# Editing an antibody against a TraR/DksA family regulator

The target is a TraR/DksA family transcriptional regulator from a Porticoccaceae bacterium.

Target sequence: MMITQNNSKHFKEILLAMKCQILELNKTSEESKKPVLLDQSSIGRVSRVDAIQQQQMAEASSRRRLIKIKNIEIALNKIKLNEFGICIECGDDIALGRLEIDPTYTKCVNCA

Starting antibody Fv, numbered sequentially along each chain: VH: EVQLVESGGGLVKPGGSLRLSCAASGYIFTSGHIHWVRQAPGKGLEWIGYINPKIGRTHYNEKFKTRFTISVDKAKNSAYLQMNSLRAEDTAVYYCTRDRDHTLILDYWGQGTLVTVSS VL: DIQMTQSPSSLSASVGDRVTITCRASEDLEGDLAWYQQKPGKVPKLLIYDADTLQTGVPSRFSGTGSGTDYTLTISSLQPEDVATYFCQQTFEVPATFGQGTKLEIK

Predicted structure:
Amino acid sequence: MMITQNNSKHFKEILLAMKCQILELNKTSEESKKPVLLDQSSIGRVSRVDAIQQQQMAEASSRRRLIKIKNIEIALNKIKLNEFGICIECGDDIALGRLEIDPTYTKCVNCA
Amino acid sequence: EVQLVESGGGLVKPGGSLRLSCAASGYIFTSGHIHWVRQAPGKGLEWIGYINPKIGRTHYNEKFKTRFTISVDKAKNSAYLQMNSLRAEDTAVYYCTRDRDHTLILDYWGQGTLVTVSS
Amino acid sequence: DIQMTQSPSSLSASVGDRVTITCRASEDLEGDLAWYQQKPGKVPKLLIYDADTLQTGVPSRFSGTGSGTDYTLTISSLQPEDVATYFCQQTFEVPATFGQGTKLEIK
């Protein structure tokens, strides 16, 4: 199914909203230096091991968020060029239902 | 160095056809779009269209869509502009340009090739 | 399609002058605007993209500003080699569209 002007505007709004959510998570994560999640955990001695593990996962999560922002920006640029929703491998349309799940997908189900 | 070299311009009579070539070098050919832009003598710049060299997808300015076709040969790192049913007003210098990273920002331009459509 | 209008159409200035060229779009570009320089007999050259970012190798006397529908190219101290026609281009959506150009000459 082809991407129309209405569909492109719809996905642009979703992509911008996703970007705003991720940027807010980055801001909250950096401004809250204390282990807020650890305070909510309240699991005795196991909590100290979990605290170290949570810090390592937070750093990995920050890197994953940067990659997501990059992919969102690539998708937004494709909308500018009227190339959004086109499989990068075969050139076929990516199904709209697939893009509703994640508008940053770059491959159709056959090439995935 | 990124290099784009156009060729194939010349004199053609109204109603005729001409195929322009754009040879690209100095970068990964499929990493960016190739655009065609023209400039009539003493006039401004007019966008014709682009091709995504990796998948062959094109987009055209509606003005040219029925008469002009953009294509690529990935083996030769080359793009082409096929122009049919040429008119006097198609007289212009034709440029190929690169749109790196799919941004519509045209960062490298060829030297252009002149097409003259005259009786 | 997004229409691009440049002002003025032509301009004469002296070496050392501050020169300002404006570009207006028919729609909000969200900062997606590029400027090109075309010296006489030469091909267009990218000067500025994203409204205010200098392309590598462009002298710092060139600058860009603007947002929304109104954008400005400034040359802080005009040099003789800046004689050219200047074009703006919206990079917001296909079809790409250009301003009609501003021809800059030295008095």

All structures and binding outcomes here are computed predictions, and none has been measured.

## The heavy chain around CDR-H2

Q: Does editing heavy Ile55 to Tyr weaken predicted binding relative to the starting design, our first parent?

A: Yes, and the parent stays. Ile55 rests against target Gly91 in a loop, whereas the Tyr design cannot be placed on the target with confidence. A large ring may fit poorly so close to the target's backbone.

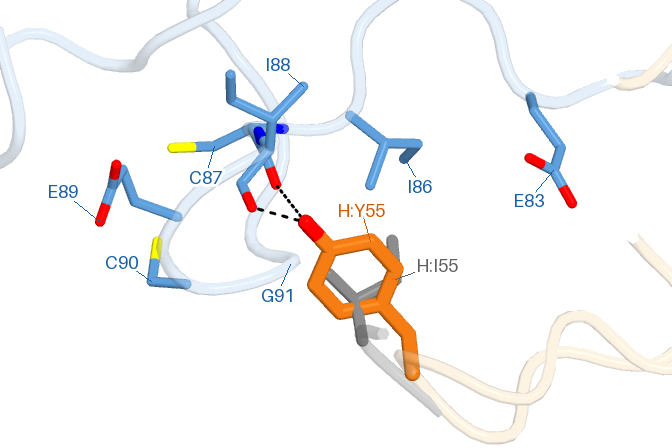
Heavy Ile55 to Tyr near target Glu83 and Ile86 through Gly91, with the old side chain gray, the new one orange and target residues blue. The close-ups each come from a single predicted structure, whose polar contacts are dashed; the discussion ignores those that don't recur across predictions.

Q: Would heavy Tyr50 to Arg hurt the antibody's grip?

A: Yes, predicted binding falls sharply. Tyr50 lies against target Leu81 and hydrogen bonds to its backbone. Arg yields no reliable pose, perhaps because a flexible, charged chain cannot replace a ring that covers a hydrophobic residue.

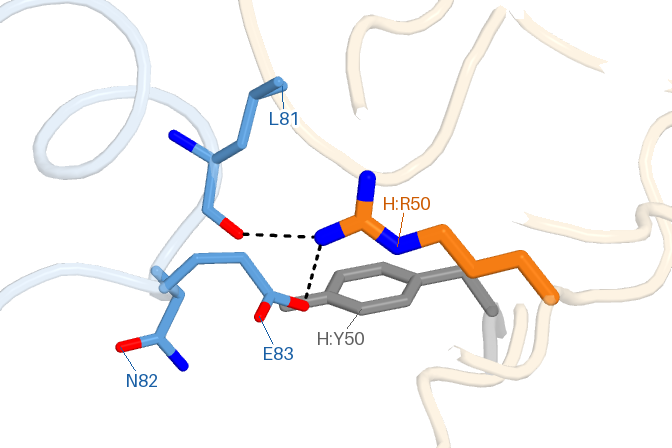
Heavy Tyr50 to Arg, with target Leu81, Asn82 and Glu83.

Q: Were we to edit heavy Tyr50 to Lys, how would the design fare?

A: Far worse than the parent, by prediction, and again without a trustworthy pose. Lys can donate hydrogen bonds, but has no flat face to offer target Leu81. Both substitutions suggest that Tyr suits this spot better than a positive charge, so it stays.

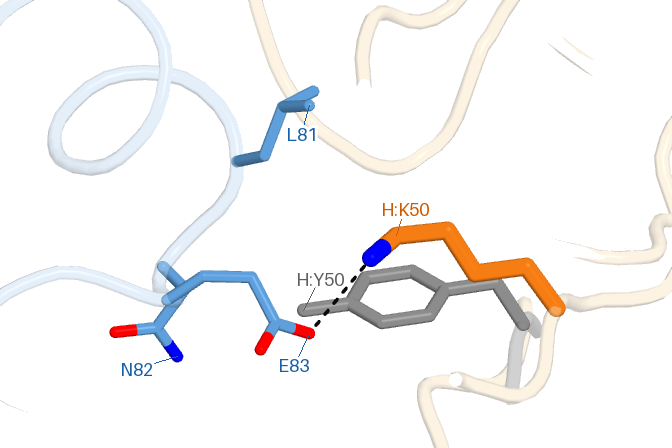
Heavy Tyr50 to Lys, with target Leu81, Asn82 and Glu83.

## The light chain beside target Lys80

Q: Is light Asp32 to Asn predicted to bind less well than the parent?

A: Yes, far less well. Asp32, in CDR-L1, forms a salt bridge with Lys80 on a target helix. Asn has nearly the same shape but no charge, and its pose is uncertain. The charge is probably what matters, and Asp stays.

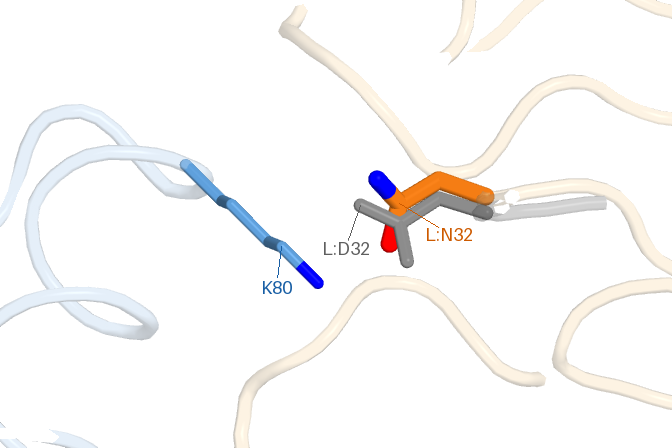
Light Asp32 to Asn, laid onto the parent's pose, with target Lys80.

Q: Would light Phe92 to Leu loosen the hold on the target?

A: No, it improves predicted binding, and this design becomes the parent. In CDR-L3, both Phe and Leu only graze target Lys12 and Lys80. A smaller side chain may sit more easily here, but the contacts do not explain the gain.

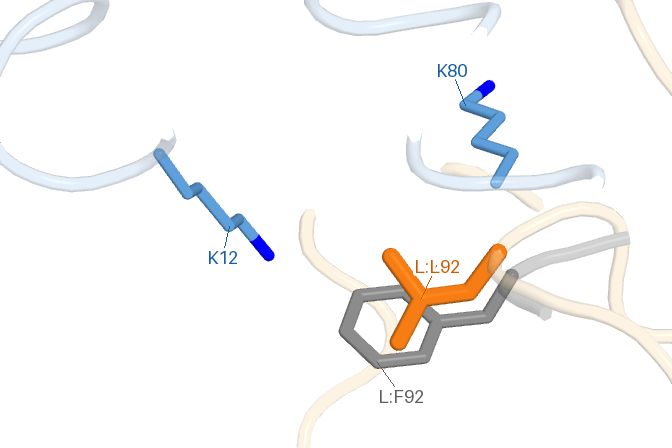
Light Phe92 to Leu, with target Lys12 and Lys80.

Q: How would the new parent fare with light Asp32 to Gln?

A: Worse, by prediction, so the edit is dropped. Gln reaches target Lys80 with a hydrogen bond, and the backbone of heavy Thr103 gains a bond to the same lysine. These neutral interactions apparently do not make up for the salt bridge.

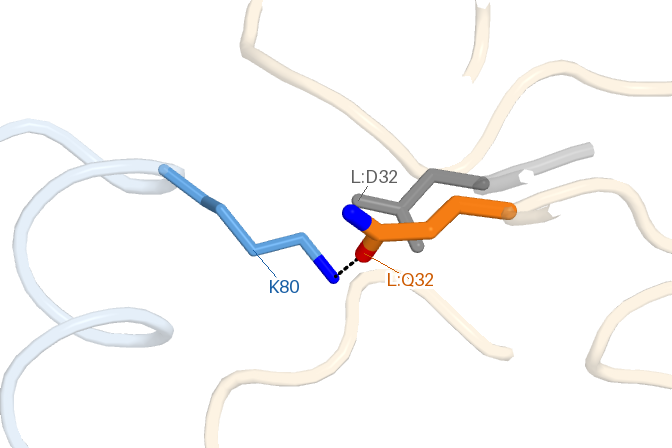
Light Asp32 to Gln, with target Lys80.

## Around target Lys80, Leu81 and Glu83

Q: Does heavy Asn52 to Thr lower predicted binding?

A: Yes, and Asn is retained. In CDR-H2, Asn52 both presses against target Glu83 and hydrogen bonds to it. Thr makes only faint contact, although heavy His33 now packs against that glutamate. The shorter, branched side chain probably cannot bring its donor within reach.

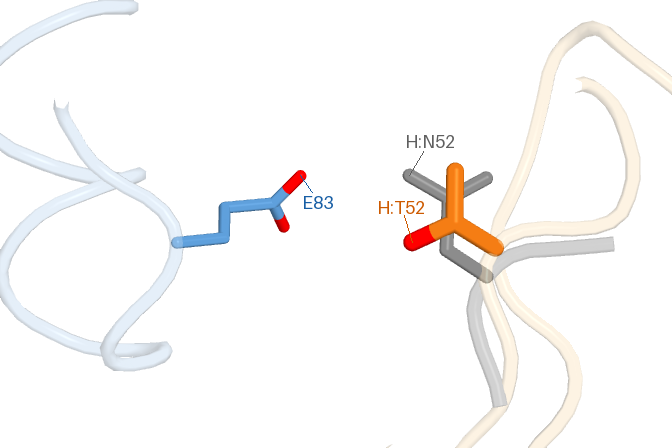
Heavy Asn52 to Thr, with target Glu83.

Q: Would light Asp32 to Trp hurt the grip?

A: Yes, it is expected to weaken binding, and the parent stands. The salt bridge to target Lys80 disappears, Trp settles against target Glu73, Ile74 and Asn77, and the pose shifts. Heavy Tyr50 leaves target Leu81 to hydrogen bond with target Glu83, while heavy Asn52 loses its bond there. Heavy Ser31 and His33 gain packing on target Glu89 and Glu83, respectively, but the new contacts seem a poor trade for the old.

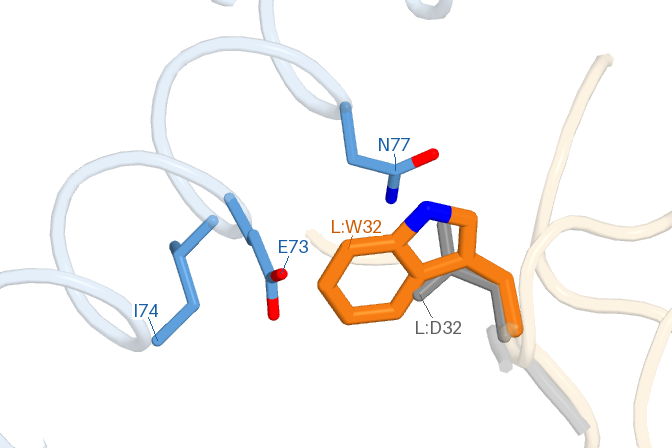
Light Asp32 to Trp, with the old antibody laid onto the new pose beside target Glu73, Ile74 and Asn77.

Q: Were the antibody to carry light Val94 to Gln, how would it compare?

A: It is predicted to bind far worse, so Val remains. Val94, in CDR-L3, nestles against target Leu81 and makes a backbone-to-backbone hydrogen bond with target Lys80. No dependable pose emerges for Gln. It has the same backbone groups, so the likely trouble is a longer, polar side chain against the leucine.

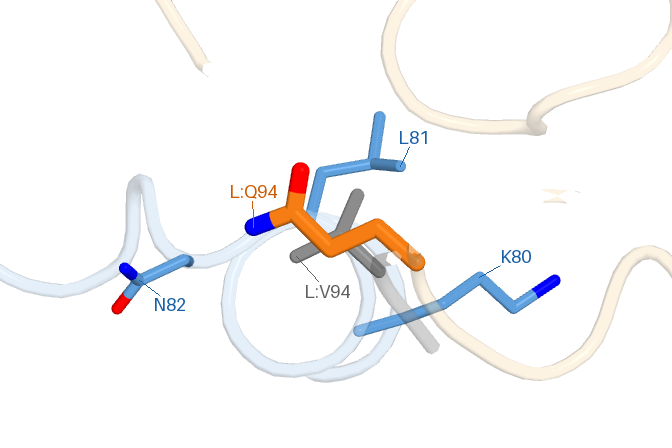
Light Val94 to Gln, with target Lys80, Leu81 and Asn82.

## The heavy loops and light CDR-L3

Q: Does heavy Thr103 to Ser bind less well in the prediction?

A: No, it binds better and becomes the parent. This CDR-H3 residue brushes target Asn77, Lys80 and Leu81 both before and after the edit. Ser keeps the hydroxyl and sheds a methyl group, but the contacts give no clear reason for the improvement.

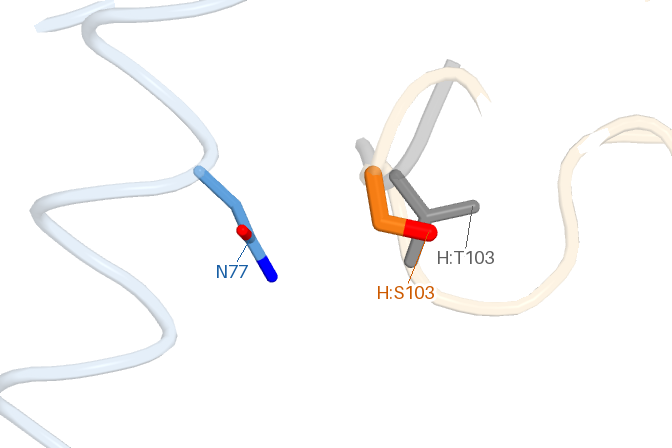
Heavy Thr103 to Ser, with target Asn77.

Q: Would heavy His102 to Leu weaken the interaction?

A: No, predicted binding holds about steady, and the parent is unchanged. His102, also in CDR-H3, lies at the fringe of target Asn77 and Leu81, whereas Leu packs against target Lys78 and Leu81. Closer hydrophobic contact brings no evident benefit here.

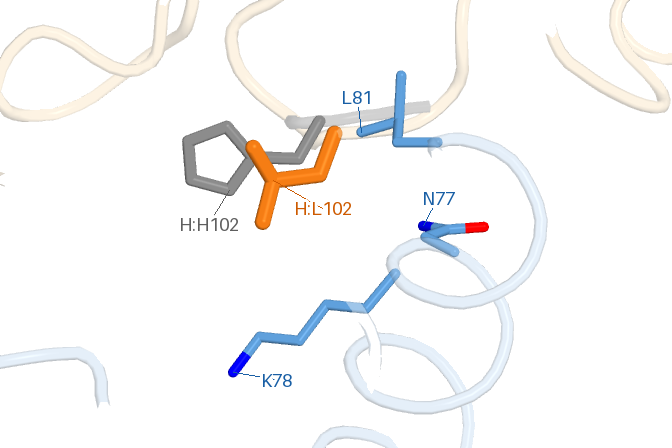
Heavy His102 to Leu, with target Asn77, Lys78 and Leu81.

Q: How would a design with heavy Arg57 to Lys fare?

A: Worse than the parent, by prediction, so Arg stays. From CDR-H2, Arg57 hydrogen bonds to the backbone of target Asn82 and lies along target Glu83 and Ile86. Lys keeps only the Glu83 contact, while heavy Ile55 picks up target Ile88. Since the charge is preserved, Arg's reach and broad guanidinium group probably make the difference.

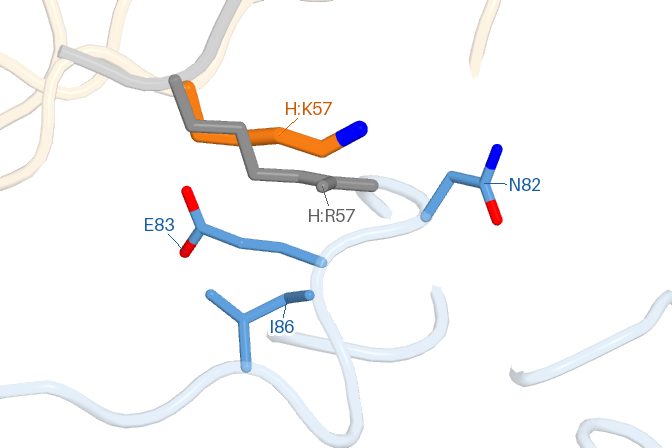
Heavy Arg57 to Lys, with target Asn82, Glu83 and Ile86.

Q: Is heavy His102 to Asn expected to bind less well?

A: No, predicted binding improves, and this is the new parent. Like His, Asn only skims target Asn77 and Leu81. A compact polar residue may suit this edge of the interface, though Asn makes no new contact that would account for the gain.

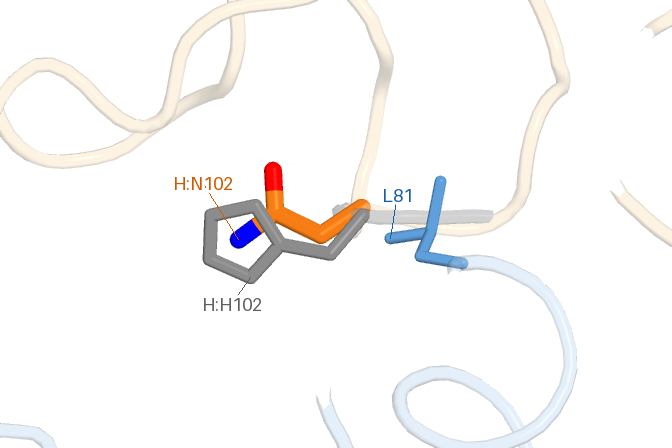
Heavy His102 to Asn, with target Leu81.

Q: Would light Leu92 to Ile cost the antibody any grip?

A: No, modelled binding is about the same, and Leu is kept. Both isomers make only glancing contact with target Lys12 and Lys80, which may be why moving the side chain's branch matters so little.

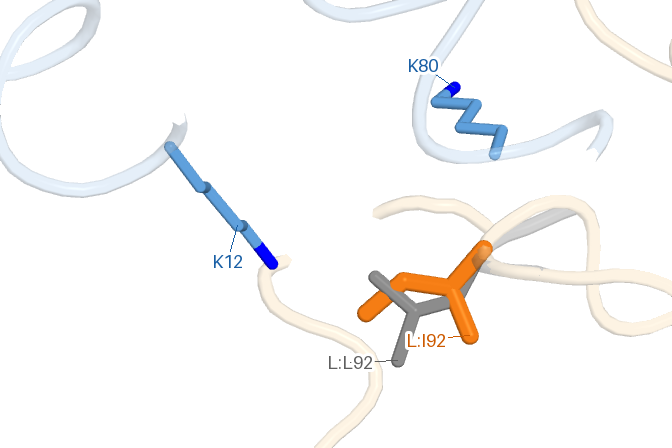
Light Leu92 to Ile, with target Lys12 and Lys80.

Q: Were we to edit heavy Arg57 to Ser, what would follow?

A: Weaker predicted binding, so the parent stays. Ser hydrogen bonds to target Glu83, but gives up Arg's bond to the target Asn82 backbone and its packing on target Ile86. Heavy Lys54 loses a salt bridge with target Glu89, heavy Ile55 moves from target Gly91 to Ile88, and heavy His33 gains packing on target Glu83. As with Lys, losing the hold on Asn82 and Ile86 is a plausible cause.

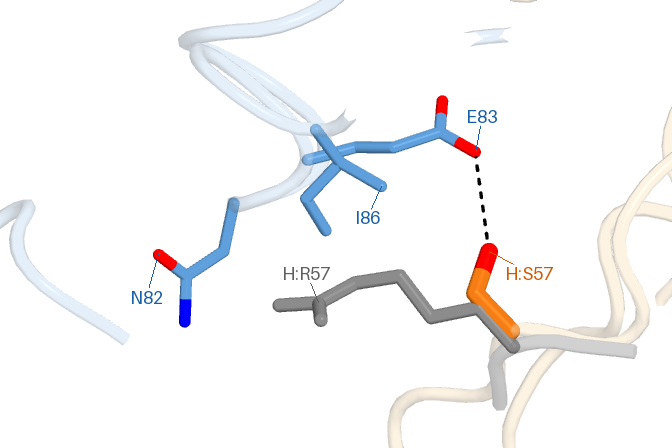
Heavy Arg57 to Ser, with target Asn82, Glu83 and Ile86.

Q: Does heavy Asn102 to Met reduce predicted binding?

A: Yes, and Asn remains. Met replaces Asn's light touch with packing against target Lys78 and Leu81, and heavy Tyr50 gains a hydrogen bond to target Glu83. The added contacts do not explain the decline. Leu packed in the same place without beating His, so this position does not appear to reward hydrophobic bulk.

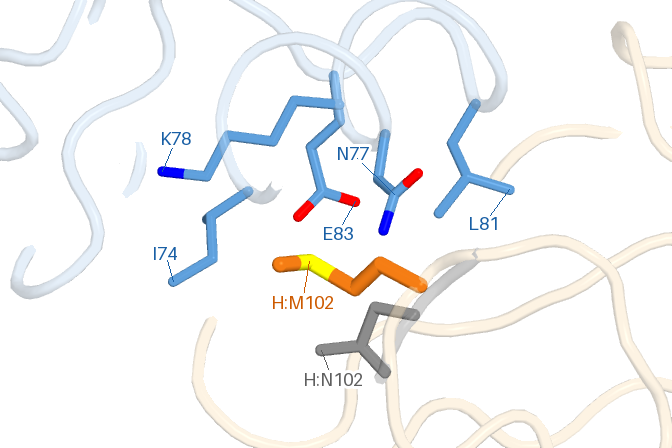
Heavy Asn102 to Met, with target Ile74, Asn77, Lys78, Leu81 and Glu83.

Q: Would heavy Ser103 to Gly hurt binding?

A: No, the prediction is about level, and Ser is kept. Gly still grazes target Asn77 and Lys80 but no longer Leu81, while heavy His33 gains packing on target Glu83. With Ser ahead of Thr and level with Gly, small size seems to matter more than the hydroxyl.

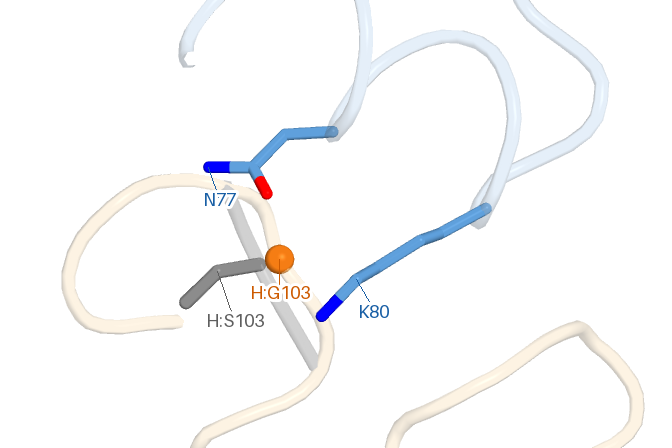
Heavy Ser103 to Gly, with target Asn77 and Lys80.

## The whole interface

The best design carries light Phe92 to Leu, heavy Thr103 to Ser and heavy His102 to Asn. It has a confidently modelled interface and is predicted to bind far better than the starting antibody.

Final sequence: VH: EVQLVESGGGLVKPGGSLRLSCAASGYIFTSGHIHWVRQAPGKGLEWIGYINPKIGRTHYNEKFKTRFTISVDKAKNSAYLQMNSLRAEDTAVYYCTRDRDNSLILDYWGQGTLVTVSS VL: DIQMTQSPSSLSASVGDRVTITCRASEDLEGDLAWYQQKPGKVPKLLIYDADTLQTGVPSRFSGTGSGTDYTLTISSLQPEDVATYFCQQTLEVPATFGQGTKLEIK

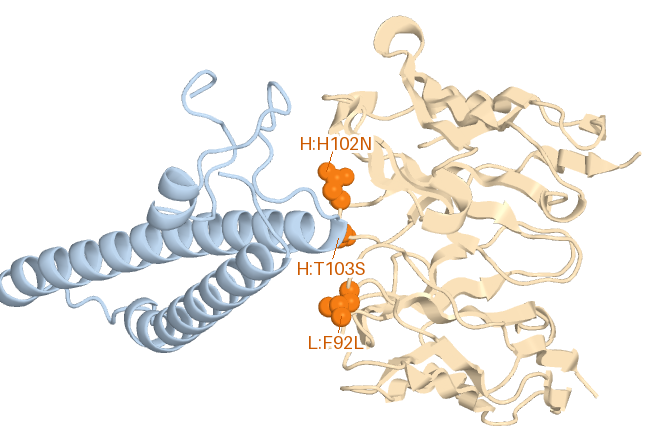
The final complex, with the target pale blue, the antibody pale orange and the side chains that differ from the start as orange spheres.

The predictions favor a firm hold on target Lys80 and Leu81 at the end of a helix. Lys80 wants the negative charge of light Asp32, and it also bonds to the backbones of light Thr91 and Val94. Leu81 suits the ring of heavy Tyr50 and the compact hydrophobic side chain of light Val94, with heavy Leu104 alongside.

On the following target loop, they favor heavy Asn52 as a donor to Glu83, heavy Arg57 reaching Asn82 and Ile86, and heavy Ile55 against Gly91. The final model also has heavy His33 bonding to target Glu83, heavy His59 against target Asn82 and the heavy Asp101 backbone bonding to target Asn77. Salt bridges join heavy Lys54 to target Glu89 and light Glu30 to target Lys12. None of these supporting residues is tested by an edit.

At the margins, the predictions favor smaller side chains: Leu or Ile at light 92, Asn at heavy 102, and Ser or Gly at heavy 103. They argue against neutralizing light 32, putting a positive charge at heavy 50 or a long polar chain at light 94, shortening heavy 52 or 57, and adding bulk at heavy 55 or 102.